The target is human Protein C10: ASASTQPAALSAEQAKVVLAEVIQAFSAPENAVRMDEARDNACNDMGKMLQFVLPVATQIQQEVIKAYGFSCDGEGVLKFARLVKSYEAQDPEIASLSGKLKALFLPPMTLPPHGPAAGGSVAAS

The starting nanobody, numbered sequentially along its chain: QLQLVESGGGLVQAGGSMRLSCAASRNSFLYWMGWHRQAPGKQRELVAKIDPLRTTYADSVKGRFTISRDNTKNTVYLQMNSLKVEDTAVYYCAAEDIYTLEEYWGQGTQVTVSS

All structures and binding outcomes here are computed predictions, not lab measurements.

Let's talk about the binder mutations Lys49 to Arg, Thr55 to Pro and Ile98 to Met. Together they leave predicted binding about the same, so none is kept. Arg49 retains the salt bridge to target Glu75 but sits near the like charge of target Arg82. Pro55 makes no steady contact, and Met98 packs against target Leu54 as well as Leu106.

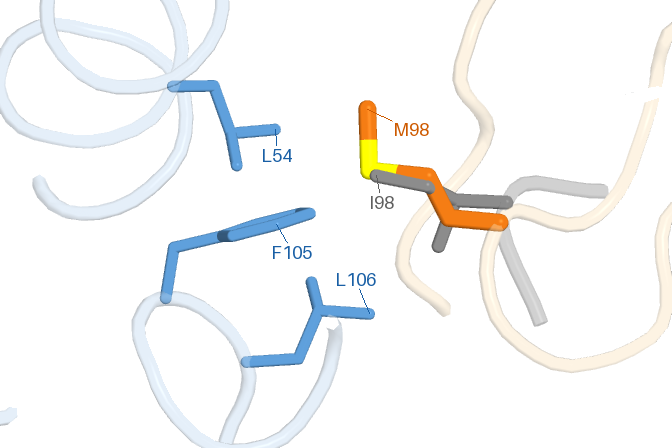
Ile98 to Met, with the old side chain gray, the new one orange, and target Leu54, Phe105 and Leu106 blue. Here and below, any dashes link polar atoms that lie close in one sampled model; the text follows the consensus of the predictions, so the two can differ.

Under Pro52 to Asp, Tyr99 to Ser and Thr100 to Asp, predicted binding is far worse. The variant cannot be placed reliably on the target. Pro52 and Tyr99 normally cover largely hydrophobic patches, which probably suit small polar replacements poorly.

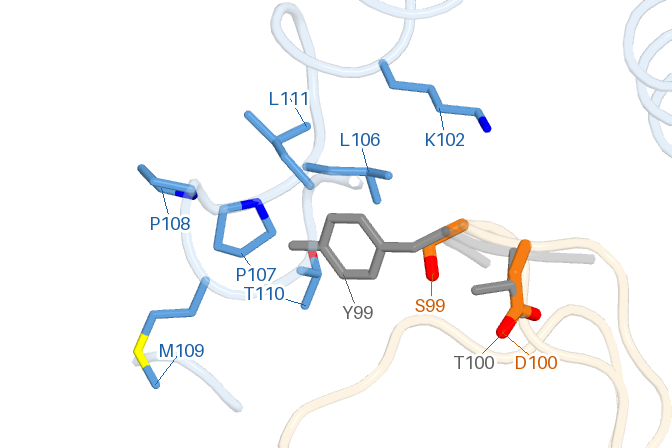
Tyr99 to Ser and Thr100 to Asp, with target Lys102, Leu106 and Met109.

The Ile98 to Met variant's affinity is estimated to be close to that of the start, which stays in place. Methionine reaches target Phe105 in addition to Leu106, but that alone brings no clear gain.

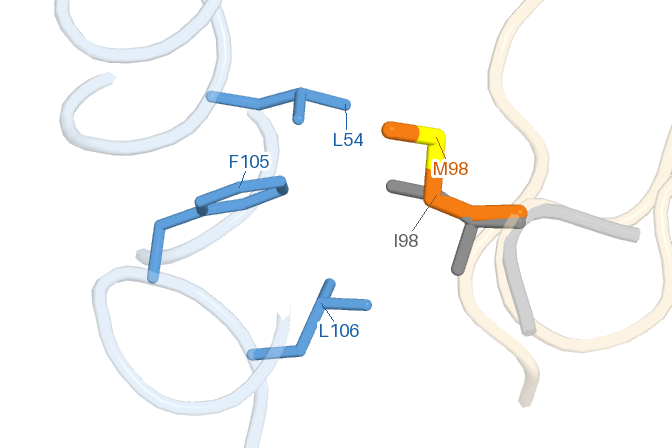
Ile98 to Met, with target Leu54, Phe105 and Leu106.

For Phe29 to Met, Glu96 to Trp and Ile98 to Val, predicted binding heads downward. Met29 and Val98 still find hydrophobic partners, but Trp96 gives up the salt bridge to target Arg82. The binder also shifts, and its Tyr31 loses a hydrogen bond to the backbone of target Gly74. Either loss could contribute.

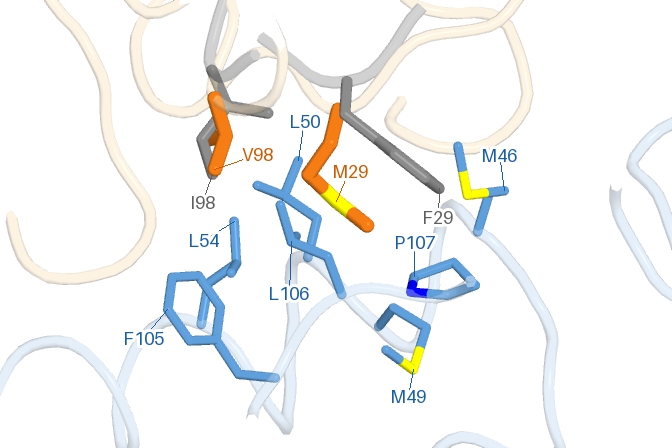
Phe29 to Met and Ile98 to Val, with target Met46, Leu50 and Leu106.

Following Leu30 to Phe, Asp97 to Ser and Tyr99 to Glu, the modelled complex is less stable. Phe30 only grazes target Leu50, and Ser97 has no steady partner. Glu99 is the likeliest cause, since it loses tyrosine's packing against target Leu106 and Met109 and its hydrogen bond to the Pro107 backbone.

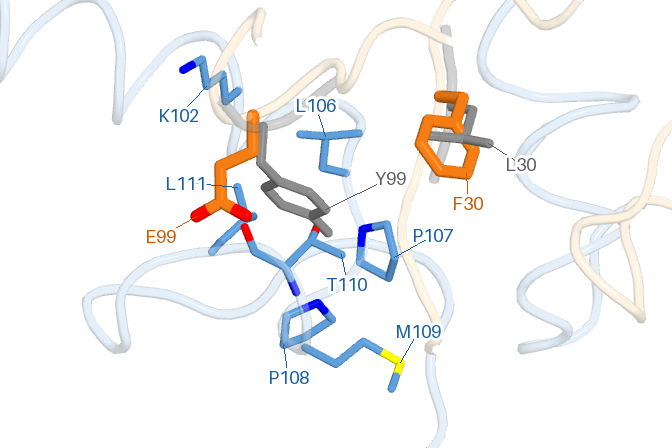
Tyr99 to Glu and Leu30 to Phe, with target Leu106, Pro107 and Met109.

Applied together, Ile98 to Met, Thr100 to Asp and Glu102 to Gln are predicted to benefit binding, and this becomes the best design so far. Met98 lies against target Phe105 and Leu106. Asp100 keeps the backbone hydrogen bond to target Lys85, which Gln102 now brushes. Since Met98 alone is neutral, the gain probably involves the other mutations, perhaps through negative charge near that lysine.

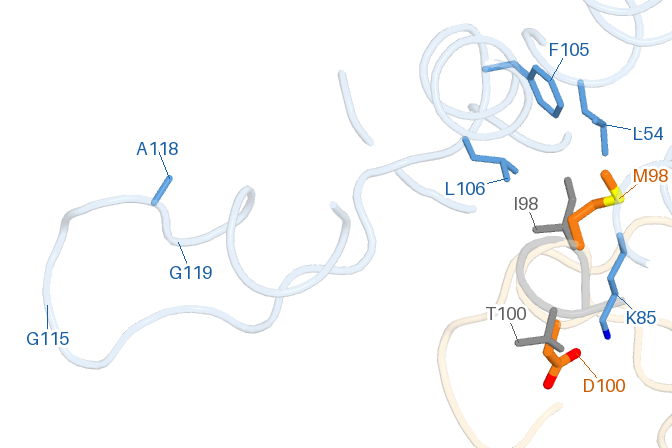
Ile98 to Met and Thr100 to Asp, with target Lys85, Phe105 and Leu106.

Now consider Pro52 to Leu, which hurts predicted binding. Leucine keeps contact with target Leu54 and trades Pro55 for Thr58, while binder Tyr31 loses its hydrogen bond to target Gly74. Proline's compact, rigid ring may help seat the surrounding loops.

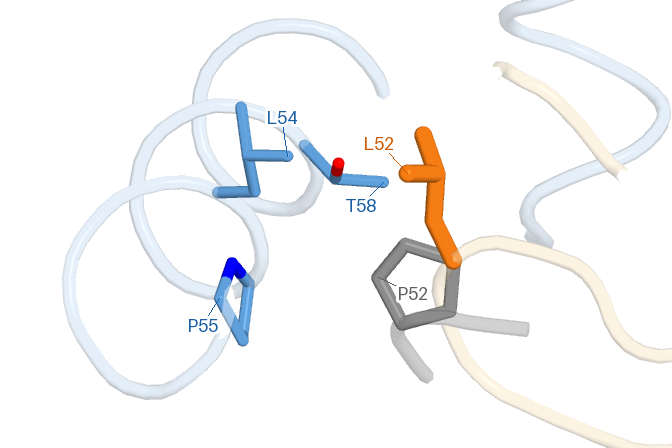
Pro52 to Leu, with target Leu54, Pro55 and Thr58.

With Phe29 to Trp, Tyr99 to Trp and Leu101 to Phe, computed binding is far worse. Trp29 loses target Met46, Leu54 and Pro107, Trp99 loses target Pro107 and Met109, and Phe101 swaps target Lys85 for Leu78. Bigger rings seem to fit less well, though their individual effects cannot be separated.

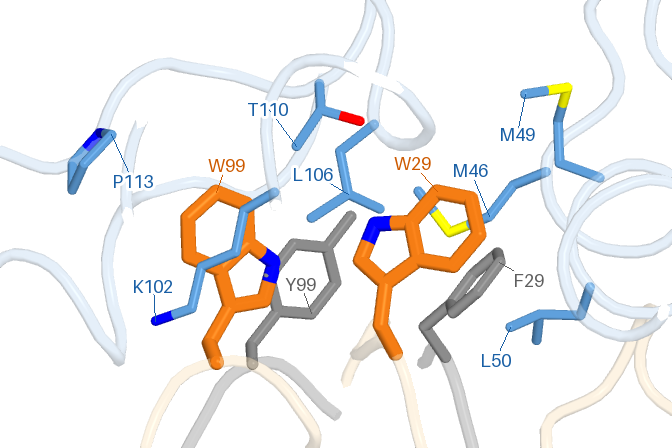
Phe29 to Trp and Tyr99 to Trp, with target Met46, Leu50, Lys102 and Leu106.

The variant with Lys49 to Arg and Thr55 to Pro has a slightly higher estimated affinity than the best design so far, so both mutations carry forward. Arg49 only brushes target Glu75, where lysine forms a salt bridge, and Pro55 has no steady partner. The contacts don't explain this small gain.

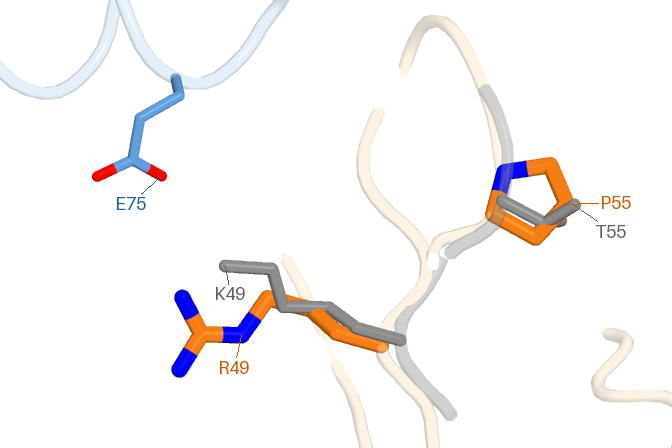
Lys49 to Arg and Thr55 to Pro, with target Glu75.

For Pro52 to Val, the predicted direction of binding is downward. Valine holds target Leu54 and Pro55 but loses Thr58. As with leucine, the hydrogen bond from binder Tyr31 to target Gly74 disappears, suggesting that hydrophobicity cannot substitute for proline's shape.

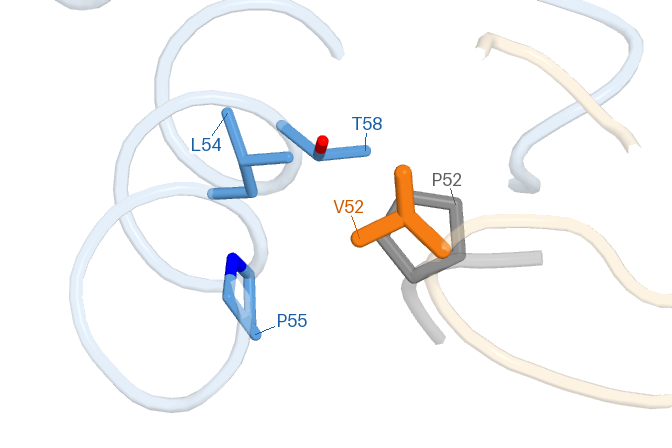
Pro52 to Val, with target Leu54, Pro55 and Thr58.

After Tyr31 to Phe, Met98 to Ile and Glu103 to Pro, the complex is predicted to be less stable. Phe31 preserves the ring's packing but has no hydroxyl to bond with target Gly74. Ile98 no longer reaches target Phe105, and Pro103 drops a light contact with target Arg82. The cost may be shared.

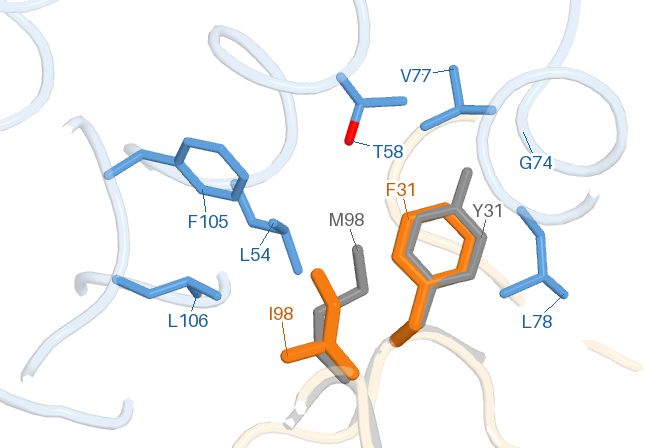
Tyr31 to Phe and Met98 to Ile, with target Gly74, Leu78 and Phe105.

In this binder, Phe29 to Ile with Pro52 to Trp is predicted to be highly detrimental. There is no dependable pose to read contacts from. Given the leucine and valine results, a bulky tryptophan at position 52 is a plausible culprit.

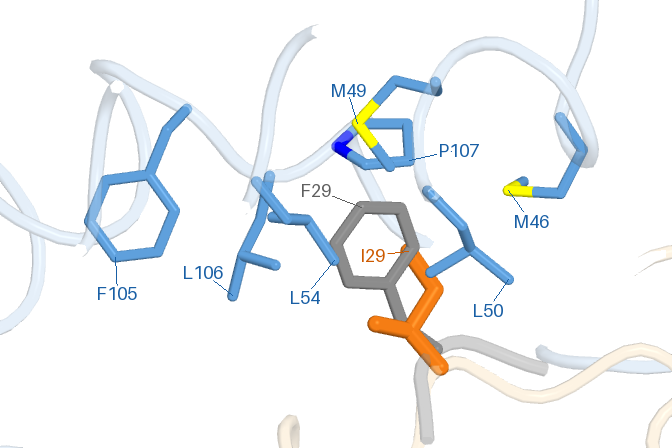
Phe29 to Ile, with target Met46, Leu50 and Leu54.

Next take Phe29 to Ile with Met98 to Ile, which weakens predicted binding. Ile29 keeps most of phenylalanine's partners but misses target Leu54, and Ile98 misses target Phe105. The shorter, branched side chains probably lack the reach to cover this hydrophobic surface.

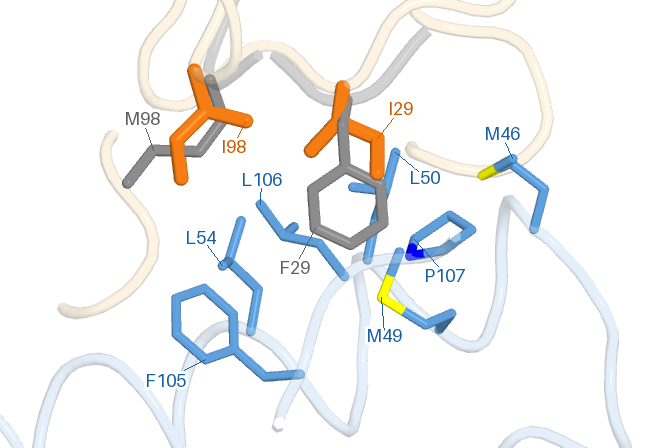
Phe29 to Ile and Met98 to Ile, with target Leu54, Phe105 and Leu106.

Under Leu53 to Thr and Tyr99 to Met, modelled binding is much worse. Thr53 gains a hydrogen bond to the backbone of target Gly74 but gives up packing against Thr58, Gln59 and Asp73. Met99 keeps target Leu106 while trading Pro107 and Met109 for Thr110 and Leu111. The new contacts appear to be poor compensation.

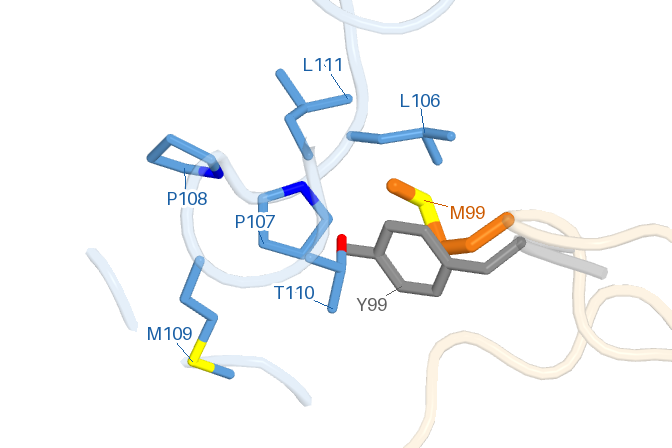
Tyr99 to Met, with target Leu106 through Leu111.

The variant carrying Ser28 to Ile, Tyr31 to Asn and Pro52 to Trp has an estimated affinity far below the best design so far. Its placement is uncertain, but removing the ring that rests on target Thr58, Gly74 and Leu78 while enlarging binder position 52 probably spoils the fit.

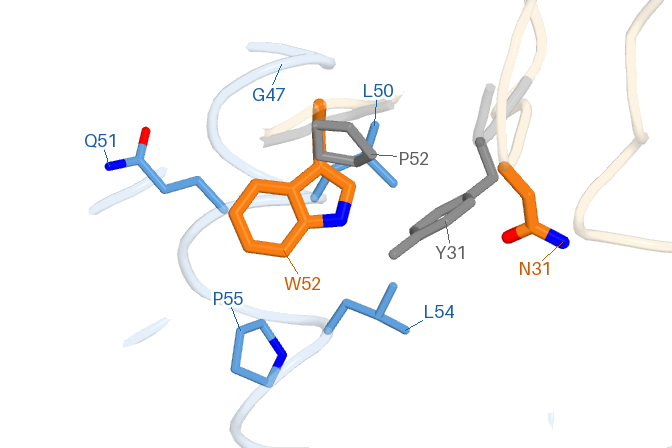
Pro52 to Trp and Tyr31 to Asn, with the old binder laid onto the new pose, beside target Leu50, Gln51 and Leu54.

For Asn27 to Leu, Tyr31 to Ile and Arg54 to Tyr, predicted binding falls sharply. Leu27 packs against target Met46, but Ile31 retains only target Leu78, and Tyr54 replaces a salt bridge to target Asp73 with simple packing. Those losses likely outweigh the added hydrophobic contact.

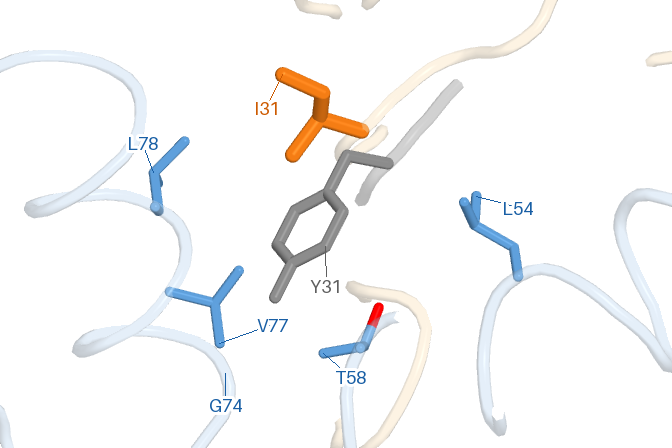
Tyr31 to Ile, with target Thr58, Gly74 and Leu78.

Following Phe29 to Ile, Leu53 to Thr and Tyr99 to Ile, the computed complex is far less stable. The binder shifts, leaving Ile29 on target Pro107, Thr53 on target Thr58 and Ile99 on target Thr110. Shrinking these side chains together seems to remove too much packing to hold the pose.

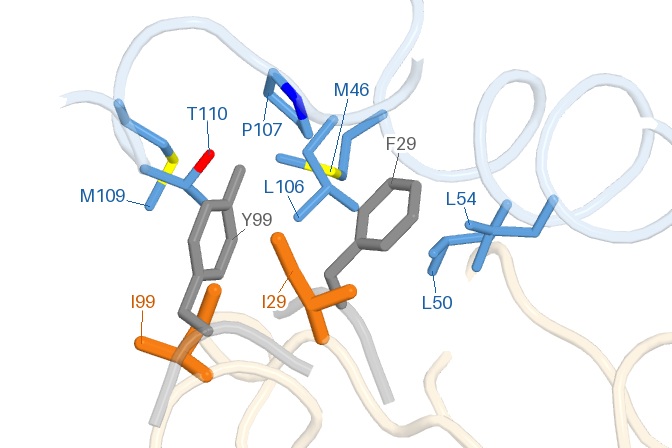
Phe29 to Ile and Tyr99 to Ile, with target Leu50, Pro107 and Thr110.

Applied alone, Asp97 to Ser is predicted to be beneficial, and it is kept. Neither residue contacts the target steadily, so the effect may be indirect: binder Asn27 now packs against target Met46 and hydrogen bonds to its backbone. The earlier trial pairing Ser97 with Phe30 and Glu99 shows how a useful mutation can hide in a losing combination.

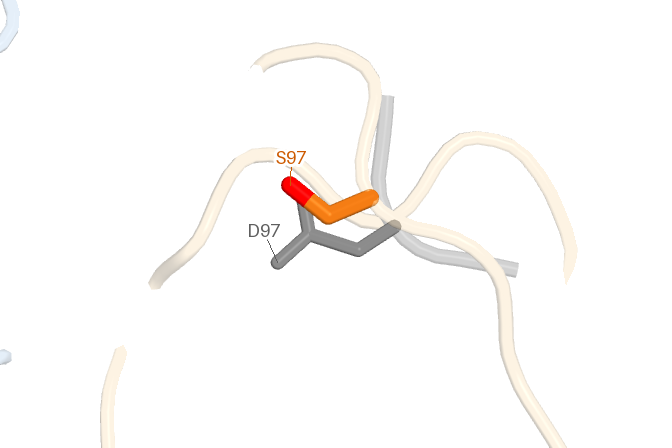
Asp97 to Ser, with no target residue close enough to draw.

The best design overall combines Lys49 to Arg, Thr55 to Pro, Asp97 to Ser, Ile98 to Met, Thr100 to Asp and Glu102 to Gln. It has a confidently modelled interface and is predicted to bind far better than the start.

Its sequence is: QLQLVESGGGLVQAGGSMRLSCAASRNSFLYWMGWHRQAPGKQRELVARIDPLRPTYADSVKGRFTISRDNTKNTVYLQMNSLKVEDTAVYYCAAESMYDLQEYWGQGTQVTVSS

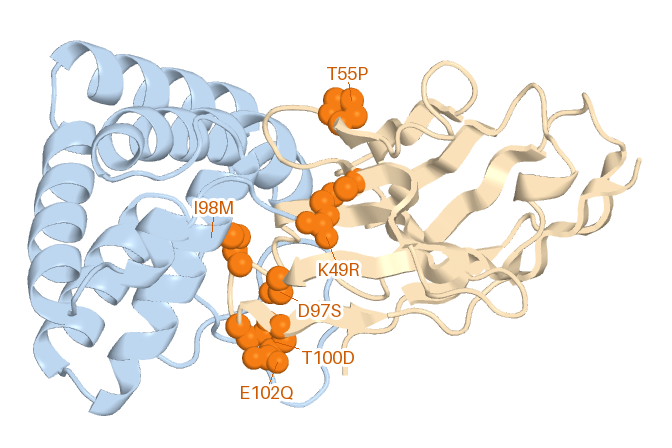
The final complex, with the target pale blue, the binder pale orange and the mutated side chains as orange spheres.

Against Protein C10, the predictions favor closely fitted hydrophobic side chains. Binder Phe29 covers the patch around target Met46, Leu50 and Leu54, and Met98 reaches target Phe105 and Leu106. Binder Pro52 and Leu53 sit along the target helix spanning Leu54 to Gln59. Tyrosines at binder positions 31 and 99 combine ring packing with hydrogen bonds to the target backbone at Gly74 and Pro107.

Around that core, the favored design has complementary charges: binder Arg49 and Arg54 meet target Glu75 and Asp73, and binder Glu96 and Glu103 meet target Arg82. The predictions also favor Ser97 in the binder, and Asp100 with Gln102 alongside Met98. They argue against replacing Pro52 and, on the evidence of combined mutations only, against resizing Phe29, shortening Leu53 or giving up either tyrosine.